Study problems: a nanobody against a PaaI family thioesterase

The target is a PaaI family thioesterase from Coriobacteriia, and the sequence shown may be one domain of it. Enzymes of this family typically cleave thioester bonds, as in acyl-CoA molecules. The binder is a nanobody, a single antibody domain that reaches its target mainly through three loops, CDR1, CDR2 and CDR3. Every structure here is a computed model, and every effect on binding is a prediction drawn from such models, not a measurement.

Target sequence: MREDATLEEVQKKFANDHFASDVVGVRIVEASKGHAICELDVEDRLRNEKGGIMGGAIFTLADFAIVAASAIGQEASVSVNINIEFMSATKGDKLIAEASVDKEGRHLAFYNCFVKDSLGRPIARVTATVMHVA
Starting nanobody: QVQLQESGGGLVQSGGSLRLSCAASRNKVKFNNMGWYRQAPGNQRELVASINKLGYPSYVDSVKGRFTISRDIAENTVYLQMNSLNPEDTAVYYCKGISPEGYEFDTYWGKGTQVTVSS

Co-folded model of the target and the binder:
Amino acid sequence: MREDATLEEVQKKFANDHFASDVVGVRIVEASKGHAICELDVEDRLRNEKGGIMGGAIFTLADFAIVAASAIGQEASVSVNINIEFMSATKGDKLIAEASVDKEGRHLAFYNCFVKDSLGRPIARVTATVMHVA
Amino acid sequence: QVQLQESGGGLVQSGGSLRLSCAASRNKVKFNNMGWYRQAPGNQRELVASINKLGYPSYVDSVKGRFTISRDIAENTVYLQMNSLNPEDTAVYYCKGISPEGYEFDTYWGKGTQVTVSS
Repeated sequence: MREDATLEEVQKKFANDHFASDVVGVRIVEASKGHAICELDVEDRLRNEKGGIMGGAIFTLADFAIVAASAIGQEASVSVNINIEFMSATKGDKLIAEASVDKEGRHLAFYNCFVKDSLGRPIARVTATVMHVA
Repeated sequence: QVQLQESGGGLVQSGGSLRLSCAASRNKVKFNNMGWYRQAPGNQRELVASINKLGYPSYVDSVKGRFTISRDIAENTVYLQMNSLNPEDTAVYYCKGISPEGYEFDTYWGKGTQVTVSS
């Protein structure tokens, strides 16, 4: 994706990720090279049998933010490692993920992603290693 | 508490230059992303340029080649060098900072600085 891709271009490209965009419902609200913010509305269909938000939905939100941030200015990339730590239960009506690059190399990039809810609760922290395959 | 303060706005003739600065109230705080936005009368606030934690800049098409965003990591300051200004660049310019280190994940805005480009 071009280094100078606009938010609209990023949103259009990743709308084709139907699992994240349509099934889970993740939206990209900011995206630039090495940085992205995504949001996910809290809905009952995302809850597990105990009433908490499924870890997989939180993971998908964070992964989508990392993918959006790491795709800008790169021809092709794949995530080779993603680690997530769930810190608190979600209480707010929205989850917000921010992905930020920590280091950019020719072949590998290292990202962090922090997830909070709309009440400011720290929901999850994520680290990822992204490989540039082109 | 982090506060952002813009400076460097003003009145300039078409073809002229201005340098905007935005300083954070705490010099030790690194932002994951910083940027400049602008709002002309009757328009929505729009991105102009941003710069990530590693110093990679991003620009909208209308300012490429004319504007340069940079940051001084030691002073925790972001700059916007604006060259070849034209009347369409007239707007209030806002500094934005995202997720200062050591603070809650949040977005911070400056109060804005007026840039006016006359014919």

Residues are numbered sequentially along each chain as shown. The site on the target combines an N-terminal stretch (R2 to E8), a strand running from V29 through E30, A31 and S32 to H35 and I37, and a second strand region from I96 to D102, with F114, K116, P122 and R125 nearby. It is a mixed surface: acids such as D4, E30, E98 and D102 lie among nonpolar residues such as I37, I96 and A97. In the starting model, the binder's K96 forms a salt bridge with the target's E30, and its K64 forms one with D4.

Each problem makes one substitution in the reference, meaning the best design so far. A variant becomes the new reference only if it is predicted to be better.

Problem: F105 is an aromatic residue in CDR3. What does F105Q, which puts a polar amide there, do to binding?
Solution: The variant scores far below the reference, which stays unchanged. F105 lies against the target's I96, A97, E98 and K116, and its backbone hydrogen-bonds to K116. With Q105 the modelling settles on no dependable placement. A likely reason is that an amide cannot replace the nonpolar aromatic surface.

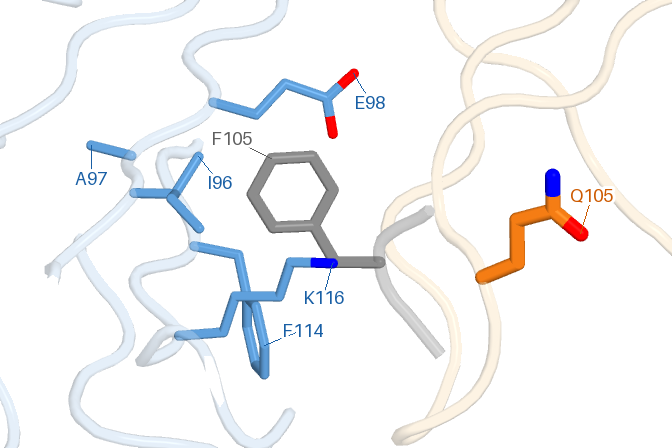
Close-up of F105Q, with the old side chain gray, the new one orange and target residues I96, A97, E98, F114 and K116 blue. The close-ups each come from a single predicted structure, whose polar contacts are dashed; the text goes by what most predictions agree on, which may be fewer bonds.

Problem: N33 sits in CDR1. What follows from N33S, which keeps a polar group but shortens the side chain?
Solution: N33S is predicted to boost binding by a large margin, and it becomes the reference. Both residues rest against the target's H35, but the pose shifts. Y37 and L47 of the binder now lie against E30, and N52 hydrogen-bonds to S32. In exchange, K53 loses its salt bridge with D102, and L54 and Y56 lose contacts with K103 and E104. Perhaps the smaller side chain permits this closer approach to E30.

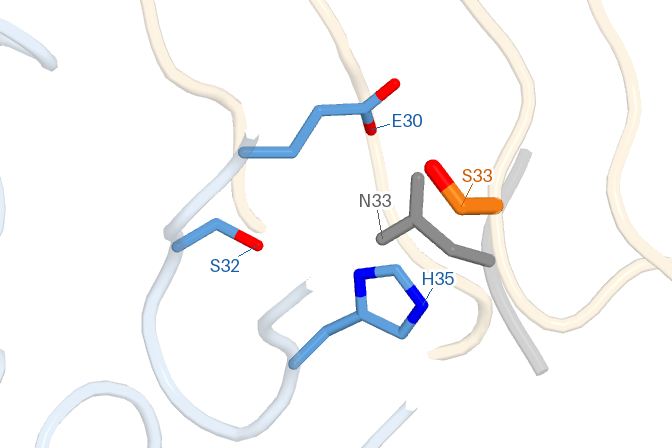
Close-up of N33S with target residues E30, S32 and H35.

Problem: P57 is in CDR2. How does P57T, trading a rigid ring for a small polar side chain, compare?
Solution: It scores below the reference, so P57 is kept. Before and after, residue 57 only grazes the target's S32, and no other contact changes. The contacts therefore do not explain the drop.

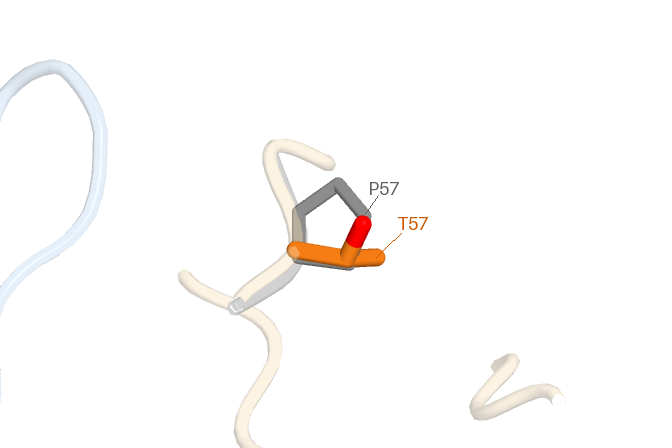
Close-up of P57T, where no target residue is close enough to be drawn.

Problem: L54 is a nonpolar CDR2 residue. Does L54Y, which adds an aromatic ring and a hydroxyl, change the prediction?
Solution: Hardly: the variant and the reference come out about level, and L54 stays. Both side chains lie against the target's V101, and Y54 adds a hydrogen bond to that residue's backbone. Meanwhile K53 loses its own hydrogen bond to the V101 backbone, and Y103 loses contact with M87. The gain and losses may roughly cancel.

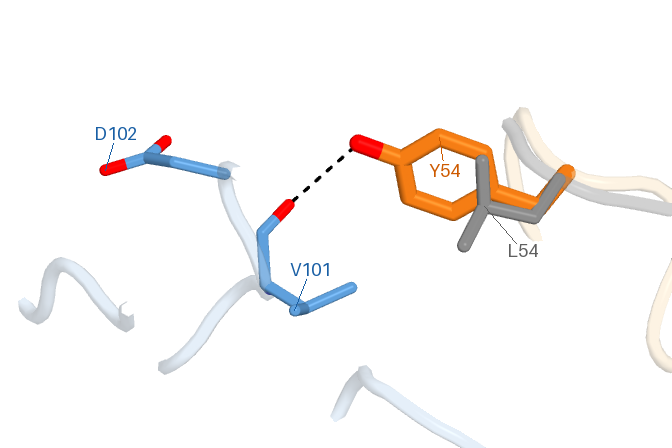
Close-up of L54Y with target residues V101 and D102.

Problem: S50 is a small residue in CDR2. What is the effect of S50N, a larger polar side chain?
Solution: Binding is predicted to diminish sharply, and the reference keeps S50. The serine makes only slight contact with the target's E30, while N50 comes lightly near E30, S32 and H35. Elsewhere, N52 loses its hydrogen bond to S32 and V60 its contact with L7. The added size may disturb these neighbors.

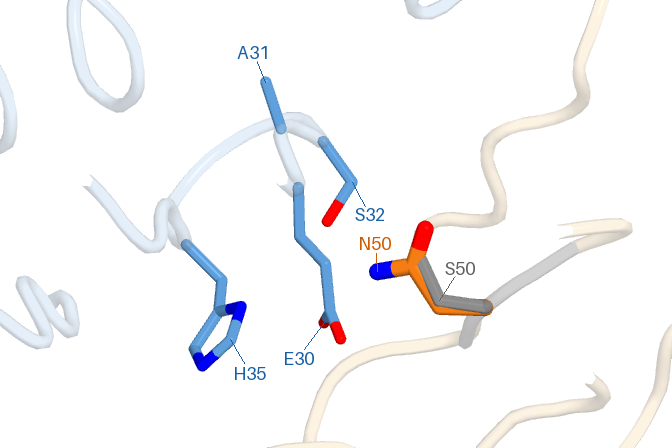
Close-up of S50N with target residues E30, A31, S32 and H35.

Problem: Y56 is an aromatic CDR2 residue. What does Y56D, a small acid, do?
Solution: This variant falls far below the reference, and Y56 remains. Y56 rests against the target's E3 and K33; D56 keeps only K33. The pose shifts, restoring the K53 salt bridge with D102 and bringing L54 against K103 and E104, but Y37 and L47 lose their contacts with E30. An acid beside K33 sounds favorable, so the loss of a large, mostly nonpolar side chain may matter more than charge.

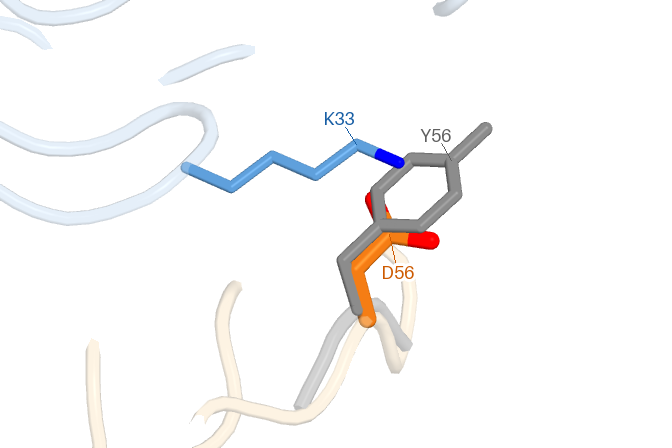
Close-up of Y56D, with the old binder laid onto the new pose, showing target residue K33.

Problem: I98 is a nonpolar residue in CDR3. How does I98T, similar in shape but polar, fare?
Solution: I98T is predicted to boost binding, and T98 joins S33 in the new reference. I98 sits against the target's I37 and E98. T98 gives up that packing for a hydrogen bond to E98, while T107 gains one to K116. A polar side chain plausibly suits a charged neighbor such as E98 better.

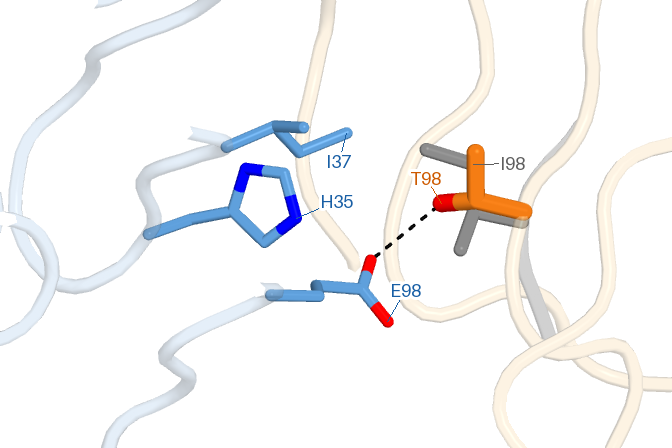
Close-up of I98T with target residues H35, I37 and E98.

Problem: Y103 is an aromatic residue in CDR3. Does Y103W, with its larger ring system, alter binding?
Solution: The two score about the same, so Y103 stays. Y103 makes only slight contact with the target's F114, whereas W103 lies against M87, F114 and R125. That extra contact brings no clear predicted gain, and the contacts do not say why.

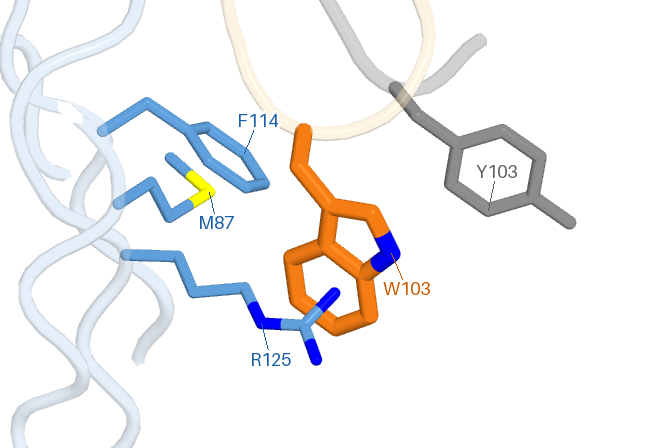
Close-up of Y103W with target residues M87, F114 and R125.

Problem: Position 33 in CDR1 now holds serine. What happens with S33R, a long, positively charged side chain?
Solution: S33R scores far below the reference, and S33 is retained. The serine hydrogen-bonds to the target's E30 and rests against H35; with R33, no reliable placement emerges. Opposite charge to E30 is evidently not enough in the model, and the arginine may simply be too large here.

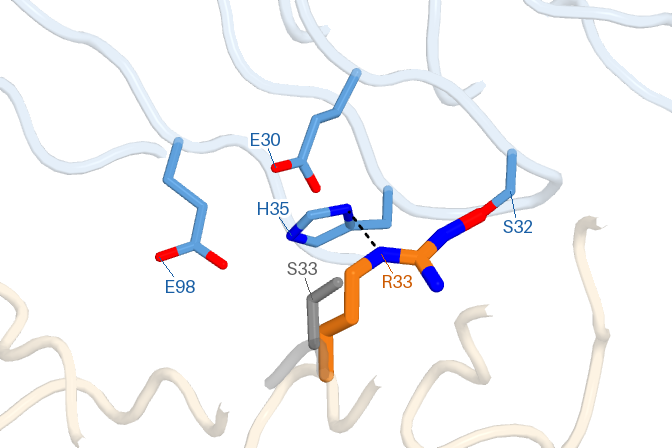
Close-up of S33R with target residues E30, S32, H35 and E98.

Problem: E104 is an acidic residue in CDR3. What does E104T, a smaller uncharged side chain, do?
Solution: The variant scores above the reference and replaces it, so the design now carries S33, T98 and T104. E104 has no steady contact with the target, while T104 rests against P122. An uncharged side chain with a methyl group may suit proline better than an acid does.

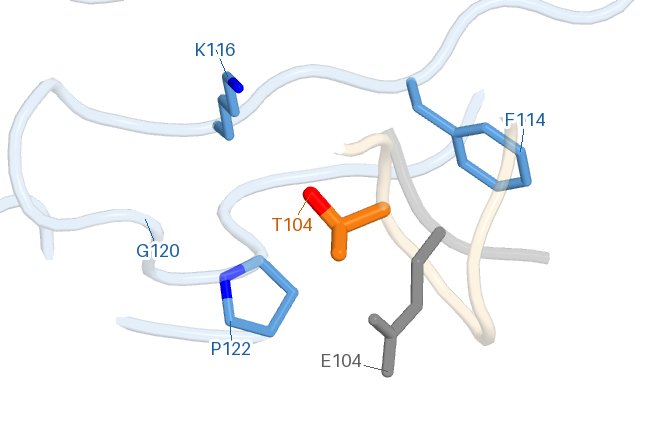
Close-up of E104T with target residues F114, K116, G120 and P122.

Problem: T107 lies near the end of CDR3. Is T107I, which replaces a hydroxyl with nonpolar bulk, better or worse?
Solution: Neither, as far as the prediction can tell; T107 is kept. T107 hydrogen-bonds to the target's K116, and I107 lies against the same residue instead. F105 also loses its contact with A97. One kind of contact with K116 may largely make up for the other.

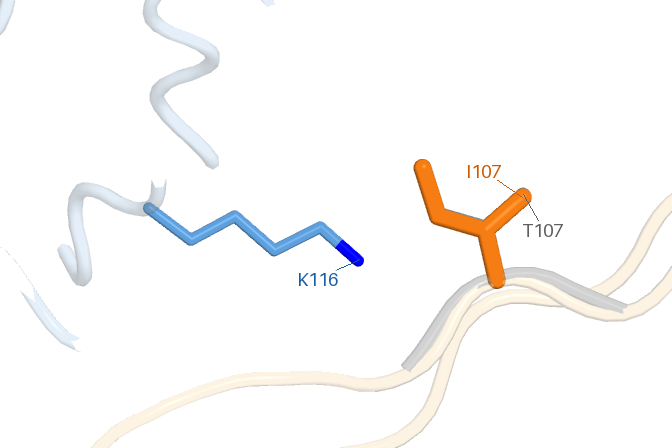
Close-up of T107I with target residue K116.

Problem: S58 is a small polar residue in CDR2. What does the longer S58Q change?
Solution: Predicted binding is essentially unchanged, and S58 stays in the reference. Both side chains hydrogen-bond to the backbone of the target's A31. S58 also rests against S32, while Q58 reaches L7, E30 and A31. Keeping the hydrogen bond may explain why the swap is tolerated.

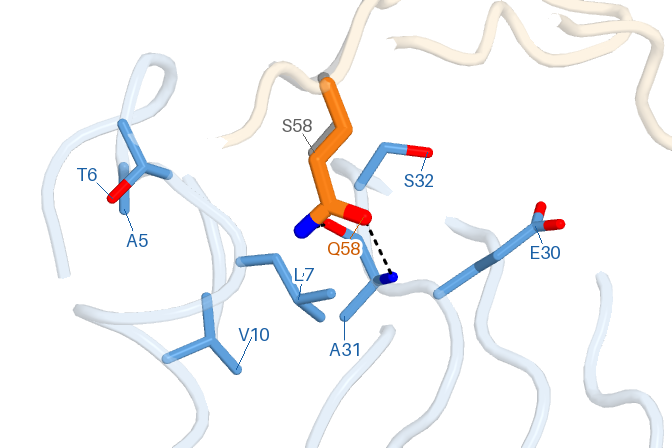
Close-up of S58Q with target residues A5, T6, L7, V10, E30, A31 and S32.

Problem: Return to S50 in CDR2. What does S50K, long and positively charged, do to binding?
Solution: It is predicted to diminish binding greatly, so S50 remains. Yet K50 gains a salt bridge with the target's E30 and hydrogen bonds to S32 and H35. N32 also gains contact with S100, and K53 a salt bridge with D102. Against this, S33 and Y37 lose their hydrogen bonds to E30. The long lysine may displace neighbors that together serve E30 better.

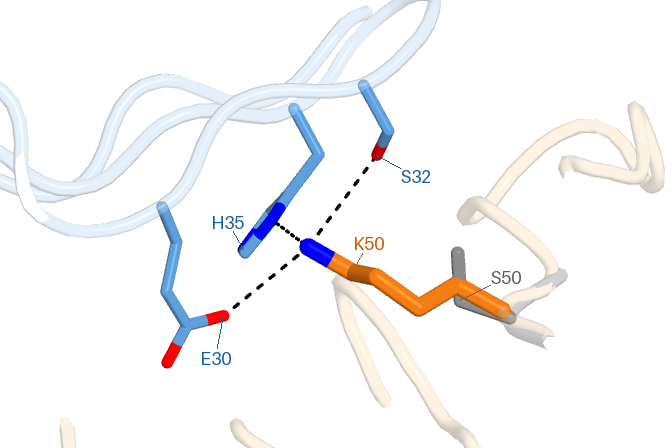
Close-up of S50K, with the old binder laid onto the new pose, showing target residues E30, S32 and H35.

Problem: At position 33 in CDR1, what does S33H, a polar ring, do?
Solution: S33H comes out far below the reference, which does not change. H33 still rests against the target's H35, but it hydrogen-bonds to S32 instead of E30. N32, K53 and L54 gain contacts with S100, D102 and V101, while Y37 and L47 lose theirs with E30. The ring's bulk is a plausible cause.

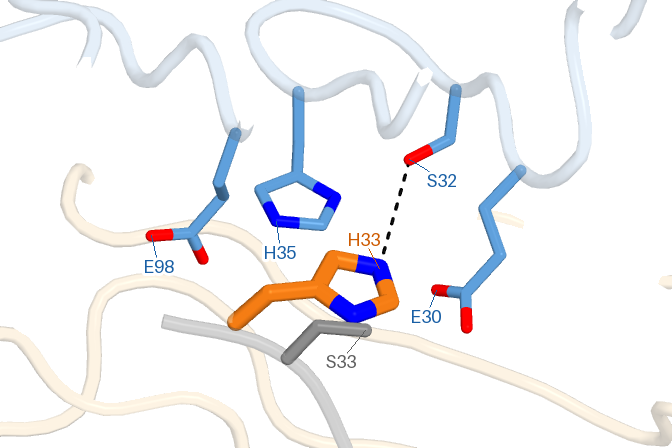
Close-up of S33H with target residues E30, S32, H35 and E98.

Problem: D106 is an acid in CDR3. Does D106E, the same charge on a longer side chain, matter?
Solution: Little changes: the variant scores level with the reference, and D106 stays. Both acids make only slight contact with the target's K116, which fits a swap that preserves the charge.

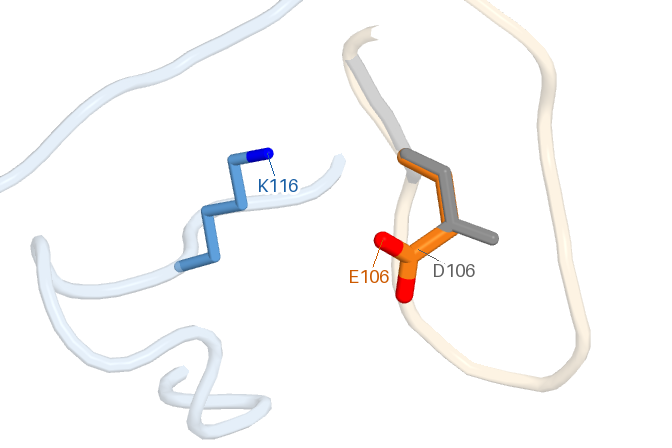
Close-up of D106E with target residue K116.

Problem: Y56 in CDR2 comes up again. What does Y56L, nonpolar but without a ring, do?
Solution: Predicted binding holds about steady, and the reference keeps Y56. L56 still lies against the target's K33 but loses Y56's contact with E3. Nonpolar bulk, rather than aromaticity itself, may be what this position needs.

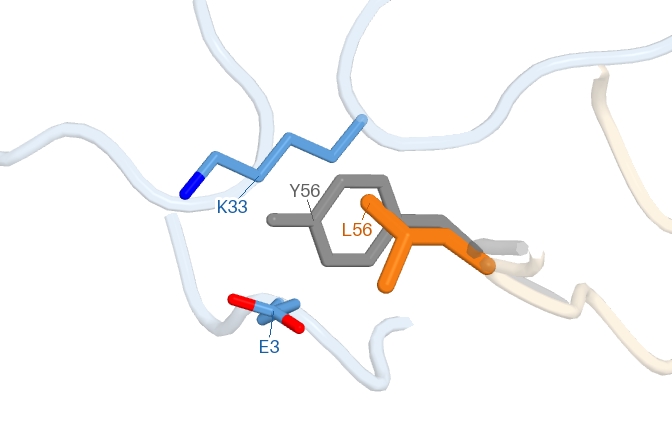
Close-up of Y56L with target residues E3 and K33.

Problem: What does S33L, a purely nonpolar side chain in CDR1, do?
Solution: A large predicted loss follows, and S33 stays. L33 keeps contact with the target's H35 but cannot hydrogen-bond to E30 through its side chain. Y37 and L47 also lose contact with E30, although N32 gains a hydrogen bond to S100 and K53 a salt bridge with D102. A larger, nonpolar group appears ill suited beside this acid.

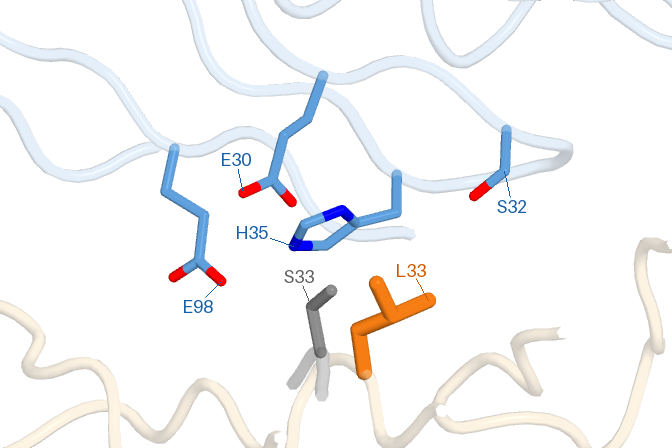
Close-up of S33L with target residues E30, S32, H35 and E98.

Problem: Y103W returns, now with T104 beside it in CDR3. Does the new neighbor change the answer?
Solution: No; the variant again scores about even, and Y103 is kept. Both Y103 and W103 lie against the target's M87 and R125, so similar contacts accompany a similar score.

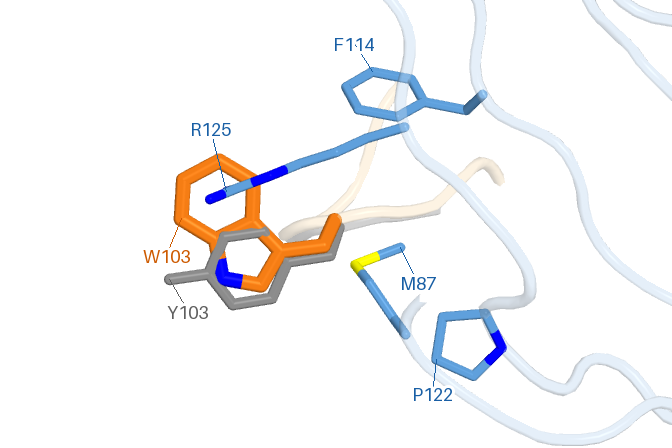
Close-up of Y103W with target residues M87, F114, P122 and R125.

The best design overall is the last reference, which carries N33S, I98T and E104T. It is predicted to bind far better than the starting nanobody.

Final nanobody: QVQLQESGGGLVQSGGSLRLSCAASRNKVKFNSMGWYRQAPGNQRELVASINKLGYPSYVDSVKGRFTISRDIAENTVYLQMNSLNPEDTAVYYCKGTSPEGYTFDTYWGKGTQVTVSS

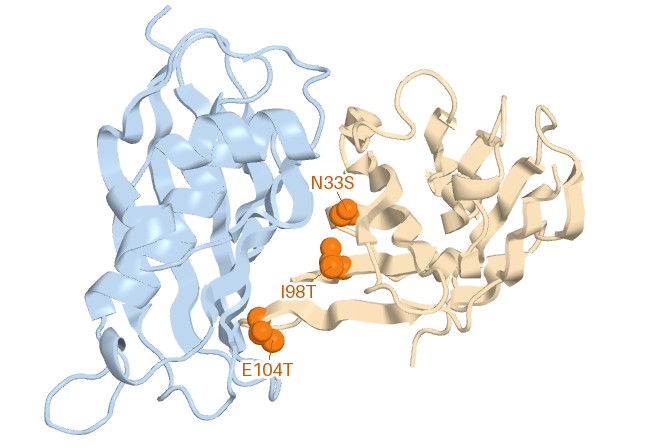
The whole final complex, with the target pale blue, the binder pale orange and the side chains that differ from the start shown as orange spheres.

What does this target want from a binder? The predictions favor close engagement of E30. In the final model, S33 and Y37 hydrogen-bond to it, K96 forms a salt bridge with it, and L47 rests against it. Position 33 wants a small polar side chain: serine is predicted to beat asparagine, arginine, histidine and leucine. Position 50 also favors serine over asparagine and lysine. At both sites, avoid bulk, even when it brings an attractive charge.

Position 105 favors a large aromatic side chain against I96, A97 and K116, and glutamine is a poor substitute. Position 56 favors tyrosine or leucine near K33, and aspartate is best avoided. Facing E98, threonine at 98 is preferred to isoleucine; near P122, threonine at 104 is preferred to glutamate. Each of these two rests on a single comparison. Proline is the better choice at 57, for reasons the contacts do not show.

Other positions look tolerant in the swaps tried: leucine or tyrosine at 54, serine or glutamine at 58, tyrosine or tryptophan at 103, aspartate or glutamate at 106, and threonine or isoleucine at 107. K96 with E30 and K64 with D4 are sensible charge pairs to preserve, though neither lysine was varied. Finally, a new salt bridge or a longer list of contacts is no guarantee: S50K gains both kinds of attraction, yet is predicted to bind far worse.